# Changes to a minibinder against a thiolase C-terminal domain-containing protein

The target was a thiolase C-terminal domain-containing protein from Actinomycetota.

Target sequence: MPAPDRVFKDQILDAAYAEAGIGPEDLSLAEVYDLSTALELDWYEHLGLCAKGEAEALLRSGATTIGGRVPVNPSGGLACFGEAIPAQAIAQVCELTWQLRGQATGRQVENAKVGITANQGLFGHGSSVIVAR

Starting binder: QRFPGFSLESIEKAAEKNGKAFRVRAESKDGPRDFIVFKKDNPNGTSTWYLAYPELGIVIAFPDSRDEDLAEAALRRIIDVLARN

This is the structural model for those sequences.
């Protein structure tokens, strides 16, 4: 009995993983649309970082912080980018690029090689973008 | 490269032979920055856009795009931001 917005999130992430030929275990980091903590936790599950119902435990374990297994929103997310959806989606891609360049001073994810975005507004619809080096 | 079937070399070759690819030069304080934009049409009617930044070995994939004008506008804005460092 999935809601329509759950289907769209799975679809964009499945498409990104398939295009890149990778899975969640390959990610160095992610940038997600986190209007609320509940939205961020929902993305953990859709990204495949944990099983359904396990997102809060994943967060509490530190796995999604800088220095953890797969940092999510090392940029600080919406609190640092603002809430304009097209601008935030672009900022996600740029943050991943800076991270892969080693230029994210003060928030640098060690040895970042592959990042993924998840948002609702790039290209006029929900999207997921892969950045890799 | 991490993407199967794509490397910086293969994207440059596709740009030369595919009318849906082009090179973009953006100005920065440290001189011009060169990017490659390549569009792949998907069987389901969507497109995948690639943005390559060859100087740093970075490739960015934007799967499942449904609006080419919005995708191009977003890519050009991303290039502008990235060129400024």
């Amino acid at each position: 009995m999935p809601a329509p917005d759950r289907v769209f999130k799975d679809q964009i992430l499945d498409a990104a993983y398939a295009e890149a030929g990778i899975g969640p275990e390959d990610l160095s980091l992610a940038e997600v649309y986190d209007l609320s903590t509940a939205l961020e936790l929902d993305w953990y599950e859709h990204l495949g970082l944990c099983a359904k119902g396990e997102a809060e435990a994943l967060l509490r374990s530190g796995a999604t912080t800088i220095g953890g297994r797969v940092p999510v929103n090392p940029s600080g997310g919406l609190a640092c980018f603002g809430e304009a959806i097209p601008a935030q989606a672009i900022a996600q891609v740029c943050e991943l690029t800076w991270q892969l360049r080693g230029q994210a001073t003060g928030r640098q994810v060690e040895n970042a090689k592959v990042g993924i975005t998840a948002n609702q507004g790039l290209f006029g619809h929900g999207s997921s973008v892969i950045v890799a080096r | 490269q991490r993407f199967p079937g794509f490397s910086l070399e293969s994207i440059e070759k596709a740009a030369e032979k595919n009318g849906k690819a082009f090179r973009v030069r953006a100005e920065s304080k440290d001189g011009p920055r060169d990017f490659i934009v390549f569009k792949k049409d998907n069987p389901n009617g969507t497109s995948t856009w690639y943005l390559a930044y060859p100087e740093l070995g970075i490739v960015i994939a934007f799967p499942d795009s449904r609006d080419e004008d919005l995708a191009e506008a977003a890519l050009r804005r991303i290039i502008d931001v990235l060129a400024r460092n």

Every structure and effect described here was predicted, and none was measured.

## Asparagine in place of Lys20

The binder's Lys20, in a loop, had no lasting contact with the target. The asparagine mutant was predicted to bind neither more nor less strongly than the starting design, which remained the baseline. Asparagine also made no lasting contact, so the lost charge probably mattered little.

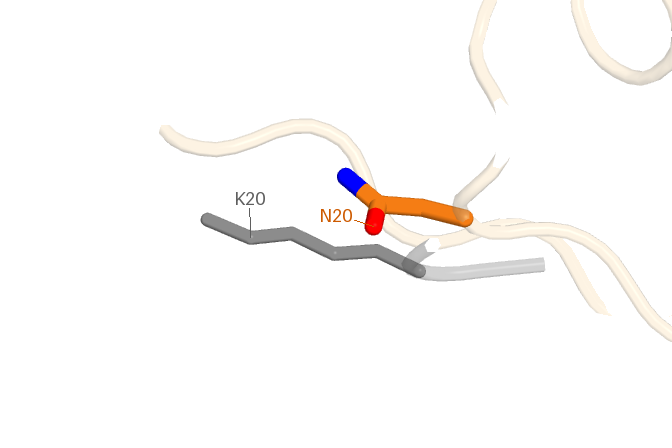
Asparagine (orange) in place of Lys20 (gray), with no target residue (blue in these close-ups) near enough to draw. Here and below, any dashes link polar atoms that lie close in one sampled model; the text counts only contacts that most of the models share.

## Isoleucine in place of Phe3

The binder's loop residue Phe3 rested against the target's Ala20, Ile130 and Ala132. With isoleucine there, predicted affinity was preserved, and the baseline stood. Isoleucine only grazed target residues 20 to 22, but the binder's Phe6 reached Ala132, perhaps compensating.

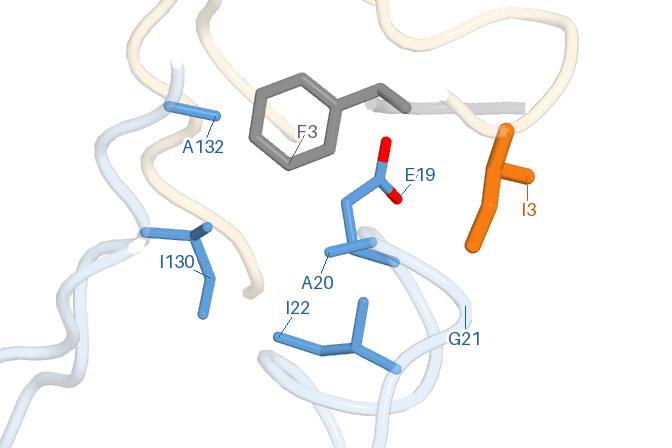
Isoleucine in place of Phe3, near the target's Ala20, Ile130 and Ala132.

## Leucine in place of Asn85

The binder's last residue, Asn85, touched the target's Trp98 and hydrogen-bonded to its Arg101. The computed effect of leucine was neutral, and it was not kept. Leucine lay against the target's Cys94, Thr97 and Trp98, apparently trading a polar bond for hydrophobic contact.

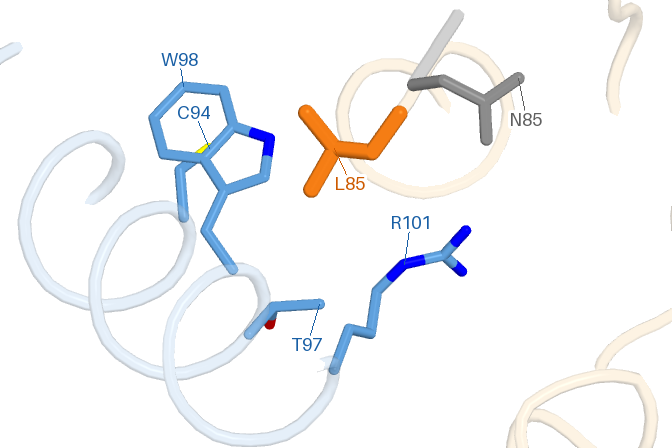
Leucine in place of Asn85, beside the target's Cys94, Thr97, Trp98 and Arg101.

## Tyrosine in place of Leu82

Leu82, on the binder's second helix, nestled against the target's Cys94 and Thr97. The tyrosine mutant was the weaker binder in the prediction and was set aside. Tyrosine hydrogen-bonded to Thr97 but left Cys94, and the binder's Ile60 lost the target's Val93. The larger ring may have fitted poorly.

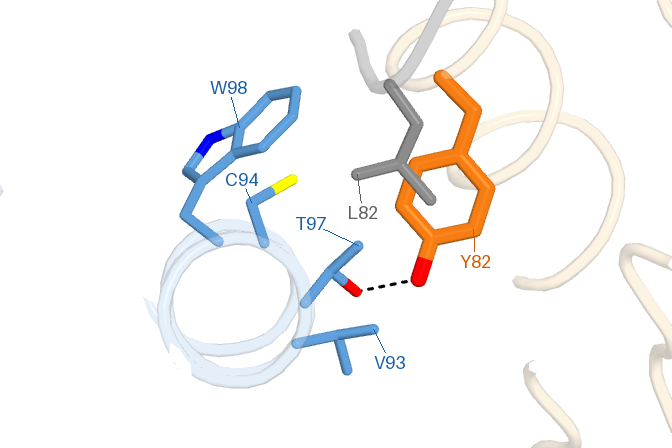
Tyrosine in place of Leu82, facing the target's Val93, Cys94, Thr97 and Trp98.

## Leucine in place of Lys40

Lys40, on the binder's second strand, formed a salt bridge with the target's Glu19. With leucine, modelled affinity slipped, and the baseline stayed. Leucine found no steady partner, and removing the positive charge beside Glu19 was the likely cost.

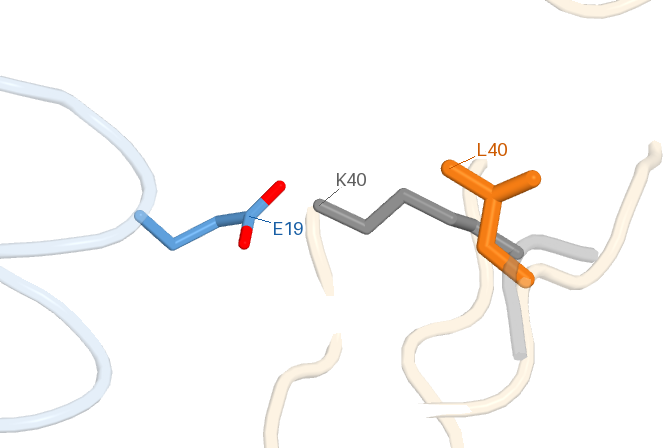
Leucine in place of Lys40, with the target's Glu19.

## Aspartate in place of Ser65

The binder's Ser65 sat in a loop against the target's Phe123. Aspartate was predicted to be unfavorable for binding and was dropped. It made no lasting target contact, and a carboxylate, which is costly to strip of water, may have suited this aromatic neighborhood poorly.

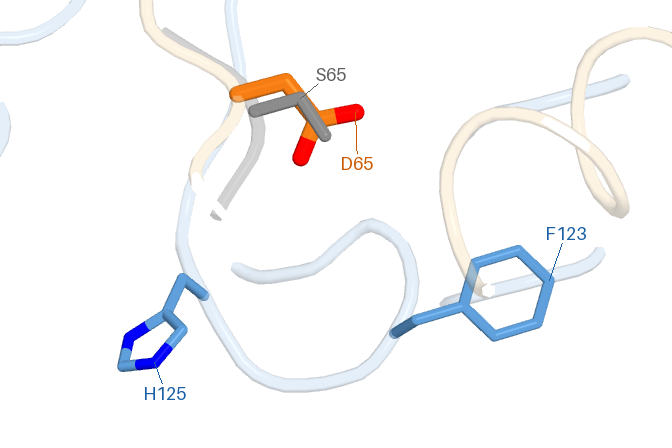
Aspartate in place of Ser65, near the target's Phe123 and His125.

## Methionine in place of Leu82

This change returned to the binder's Leu82, which touched the target's Cys94 and Thr97. The methionine mutant was expected to bind more weakly than the baseline and was discarded. Methionine held only Thr97, and the binder's Ile60 again lost the target's Val93. Hydrophobicity alone seemed insufficient without leucine's branched shape.

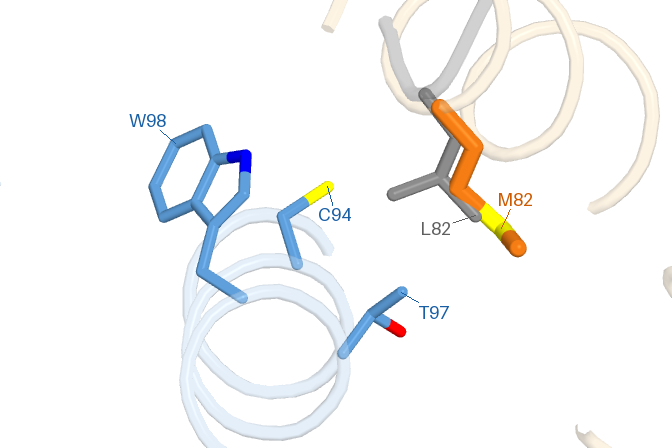
Methionine in place of Leu82, beside the target's Cys94, Thr97 and Trp98.

## Glutamate in place of Arg66

The binder's loop residue Arg66 shared a backbone hydrogen bond with the target's His125. With glutamate, predicted affinity fell, so arginine stayed. Glutamate merely brushed His125. Since either residue offers the same backbone, the charge reversal may have acted by repositioning the loop.

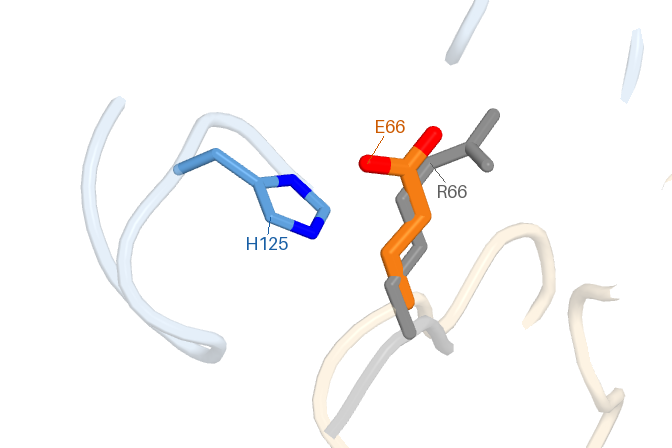
Glutamate in place of Arg66, next to the target's His125.

## Serine in place of Ile60

Ile60, on the binder's fourth strand, pressed against the target's Val93 and Val131. Serine was strongly unfavorable for predicted binding and was rejected. The mutant could not be placed reliably on the target. A small polar side chain probably left a gap in a hydrophobic part of the interface.

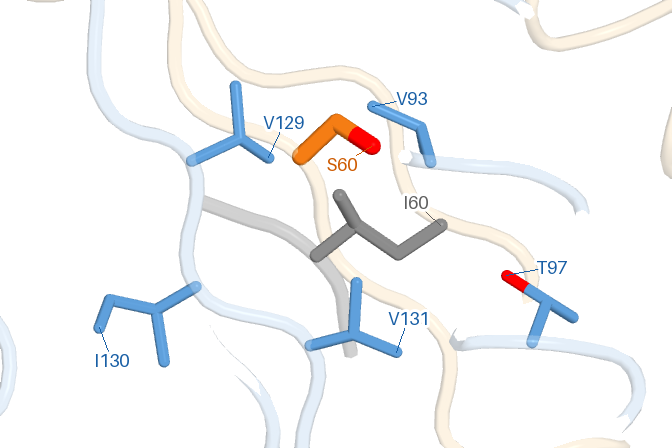
Serine in place of Ile60, overlaid on the baseline's pose near the target's Val93 and Val131.

## Tyrosine in place of Ala61

Next along that strand, Ala61 paired backbone to backbone with the target's Ile130. The tyrosine mutant was predicted to be a far weaker binder and was not kept. The binder shifted, with tyrosine touching the target's Ile12 and Ala15 and bonding through its backbone to Ser128. The binder's Val59 lost its backbone bond to the target's Ala132, and Ile60 lost both valines. The ring was probably too bulky for the original strand pairing.

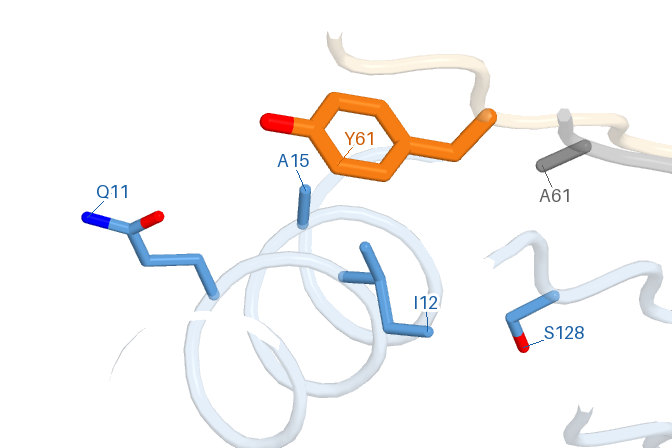
Tyrosine in place of Ala61, with the old binder overlaid on the new pose near the target's Ile12, Ala15 and Ser128.

## Phenylalanine in place of Leu82

Phenylalanine was next tried at the binder's Leu82, the neighbor of the target's Cys94 and Thr97. Computed affinity declined, and leucine remained. The ring kept both contacts, so lost contacts did not explain the result. Together with tyrosine and methionine, it suggested a preference for leucine's size and shape.

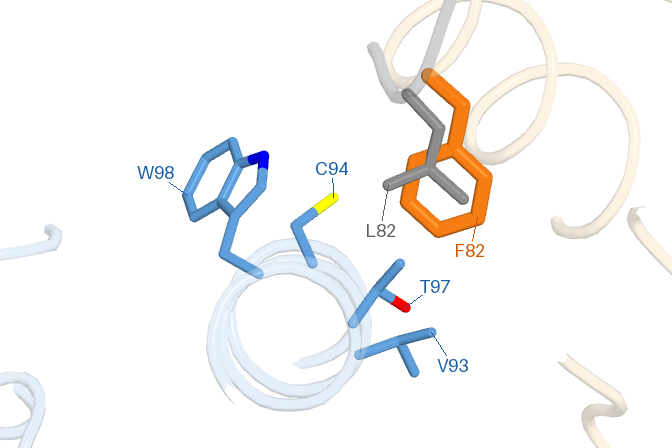
Phenylalanine in place of Leu82, facing the target's Val93, Cys94, Thr97 and Trp98.

## Threonine in place of Ala74

Ala74, on the binder's second helix, touched the target's Phe123. Threonine had a neutral predicted effect, leaving the baseline unchanged. It kept Phe123 and also reached the target's Ile90 and Leu122. There was apparently room for it, though more contact did not mean better predicted binding.

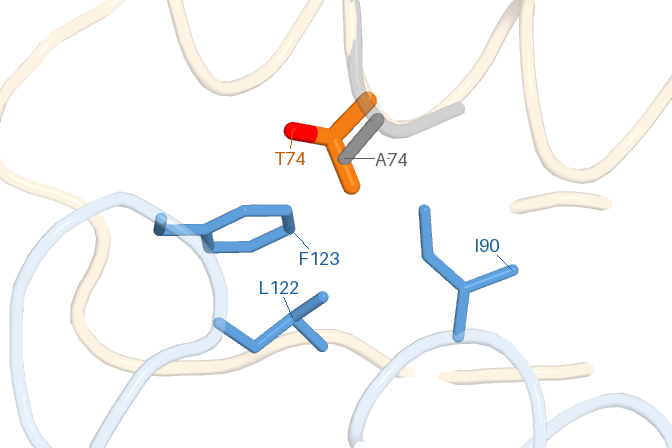
Threonine in place of Ala74, among the target's Ile90, Leu122 and Phe123.

## Asparagine in place of Ser65

The binder's Ser65, which leaned on the target's Phe123, became asparagine. The mutant was modelled as neither stronger nor weaker, and serine stayed. Asparagine lost Phe123 just as the similarly sized aspartate had, which pointed to charge as the cause of aspartate's penalty.

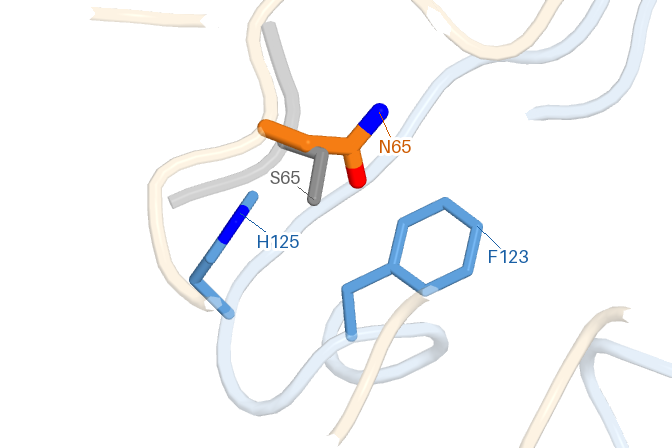
Asparagine in place of Ser65, near the target's Phe123 and His125.

## Glutamate in place of Pro63

Pro63, just beyond the binder's fourth strand, lay against the target's Ala15, Ala16 and Glu19. With glutamate, predicted affinity dropped steeply, and the baseline held. No dependable pose emerged. The change may have both loosened the loop and brought a negative charge up against Glu19.

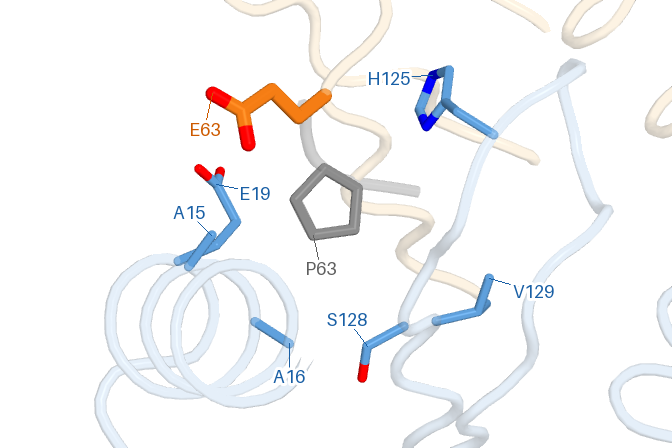
Glutamate in place of Pro63, overlaid on the baseline's pose near the target's Ala15, Ala16 and Glu19.

## Glutamate in place of Tyr53

Tyr53, on the binder's third strand, only skimmed the target's Arg101. Glutamate was favorable for predicted binding, and this mutant became the baseline. It formed a salt bridge with Arg101, which also gained a hydrogen bond to the backbone of the binder's Leu82. The charge pairing probably outweighed any repulsion from the binder's Arg33, now close to Arg101.

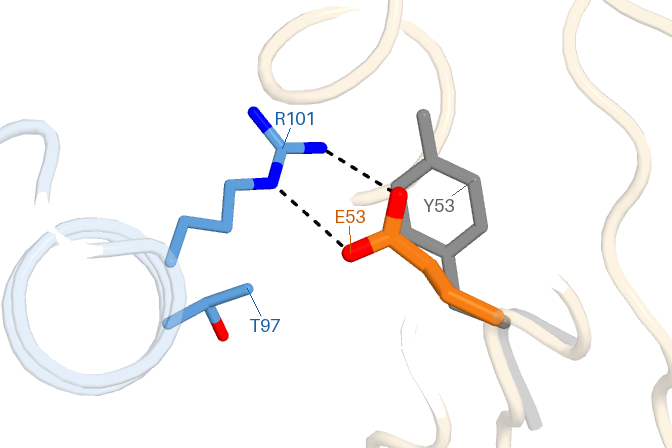
Glutamate in place of Tyr53, beside the target's Thr97 and Arg101.

## Valine in place of Ile58

In the new baseline, Ile58 on the binder's fourth strand contacted the target's Thr97 and Leu100. The valine mutant was predicted to bind about equally well and was not adopted. Valine made only glancing contacts, but the binder's Arg2 gained a salt bridge to the target's Glu25, possibly offsetting the loss.

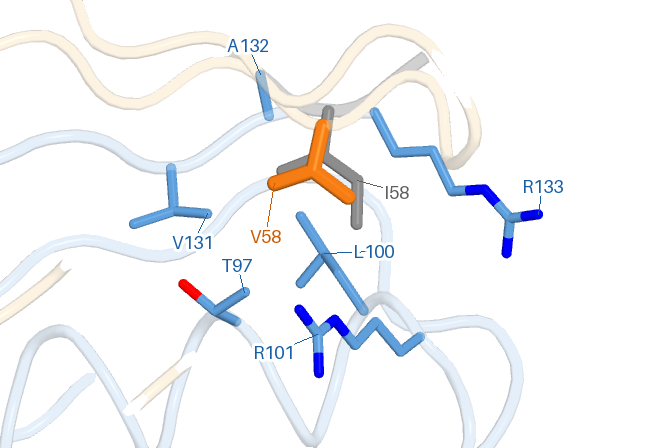
Valine in place of Ile58, near the target's Thr97, Leu100, Val131 and Ala132.

## Glutamate in place of Asp64

The binder's loop residue Asp64 had only slight contact with the target's Ala15. With glutamate, expected affinity held steady, and the baseline was retained. Glutamate had no regular partner, and the neighboring Phe62 and Pro63 lost some contacts. Keeping the same charge at a peripheral position probably limited the effect.

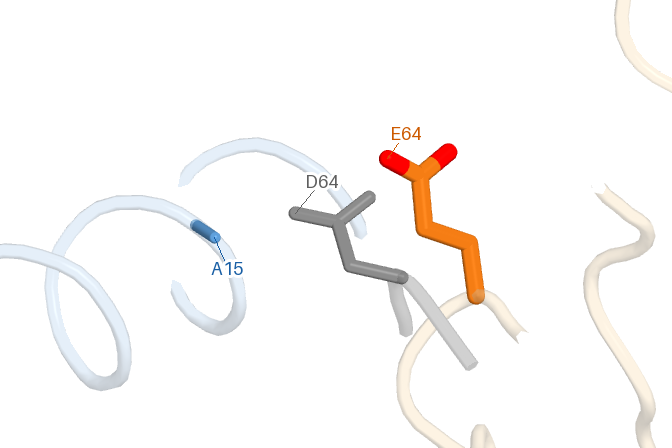
Glutamate in place of Asp64, near the target's Ala15.

## Threonine in place of Ile11

Ile11, on the binder's first helix, had no persistent contact with the target. Threonine proved favorable for predicted binding and was carried forward. It made no persistent contact either, but the binder's Phe3 gained a backbone-to-backbone hydrogen bond with the target's Ala20. Any benefit was presumably indirect, and the contacts did not show how it arose.

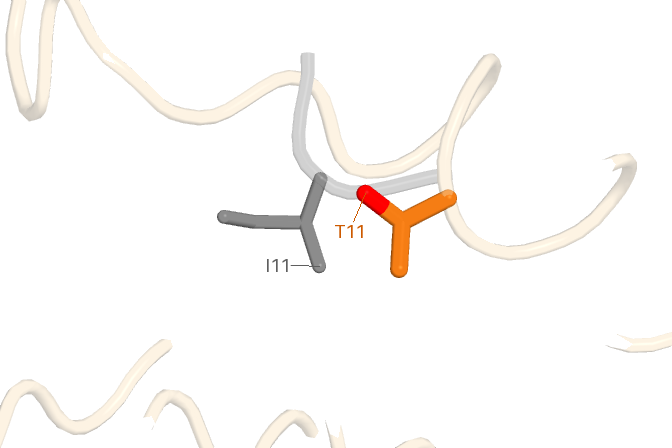
Threonine in place of Ile11, with the old binder overlaid on the new pose and no target residue near enough to draw.

## The final design and the target's preferences

The best design carried glutamate in place of Tyr53 and threonine in place of Ile11. It was predicted to bind far better than the starting design, with a confidently modelled interface.

Final binder: QRFPGFSLESTEKAAEKNGKAFRVRAESKDGPRDFIVFKKDNPNGTSTWYLAEPELGIVIAFPDSRDEDLAEAALRRIIDVLARN

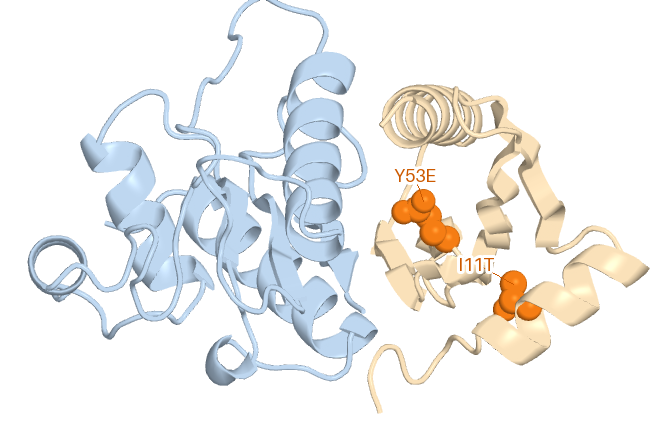
The final complex, with the target pale blue, the binder pale orange and the changed side chains as orange spheres.

The predictions favored a binder whose Val59 and Ala61 paired through their backbones with the target's Ala132 and Ile130. Around that pairing, they favored hydrophobic isoleucine at binder position 60, a small side chain at 61 and proline at 63. Serine, tyrosine and glutamate, respectively, caused the largest predicted losses.

They also favored complementary charges, with the binder's Lys40 facing the target's Glu19 and its Glu53 facing the target's Arg101. Against the target's Cys94 and Thr97, leucine at binder position 82 outperformed both aromatic rings and methionine. Acidic residues at binder positions 65 and 66 were disfavored, while positions 3, 20, 58, 64, 74 and 85 tolerated the changes tried. Away from the interface, the predictions preferred threonine to isoleucine at binder position 11.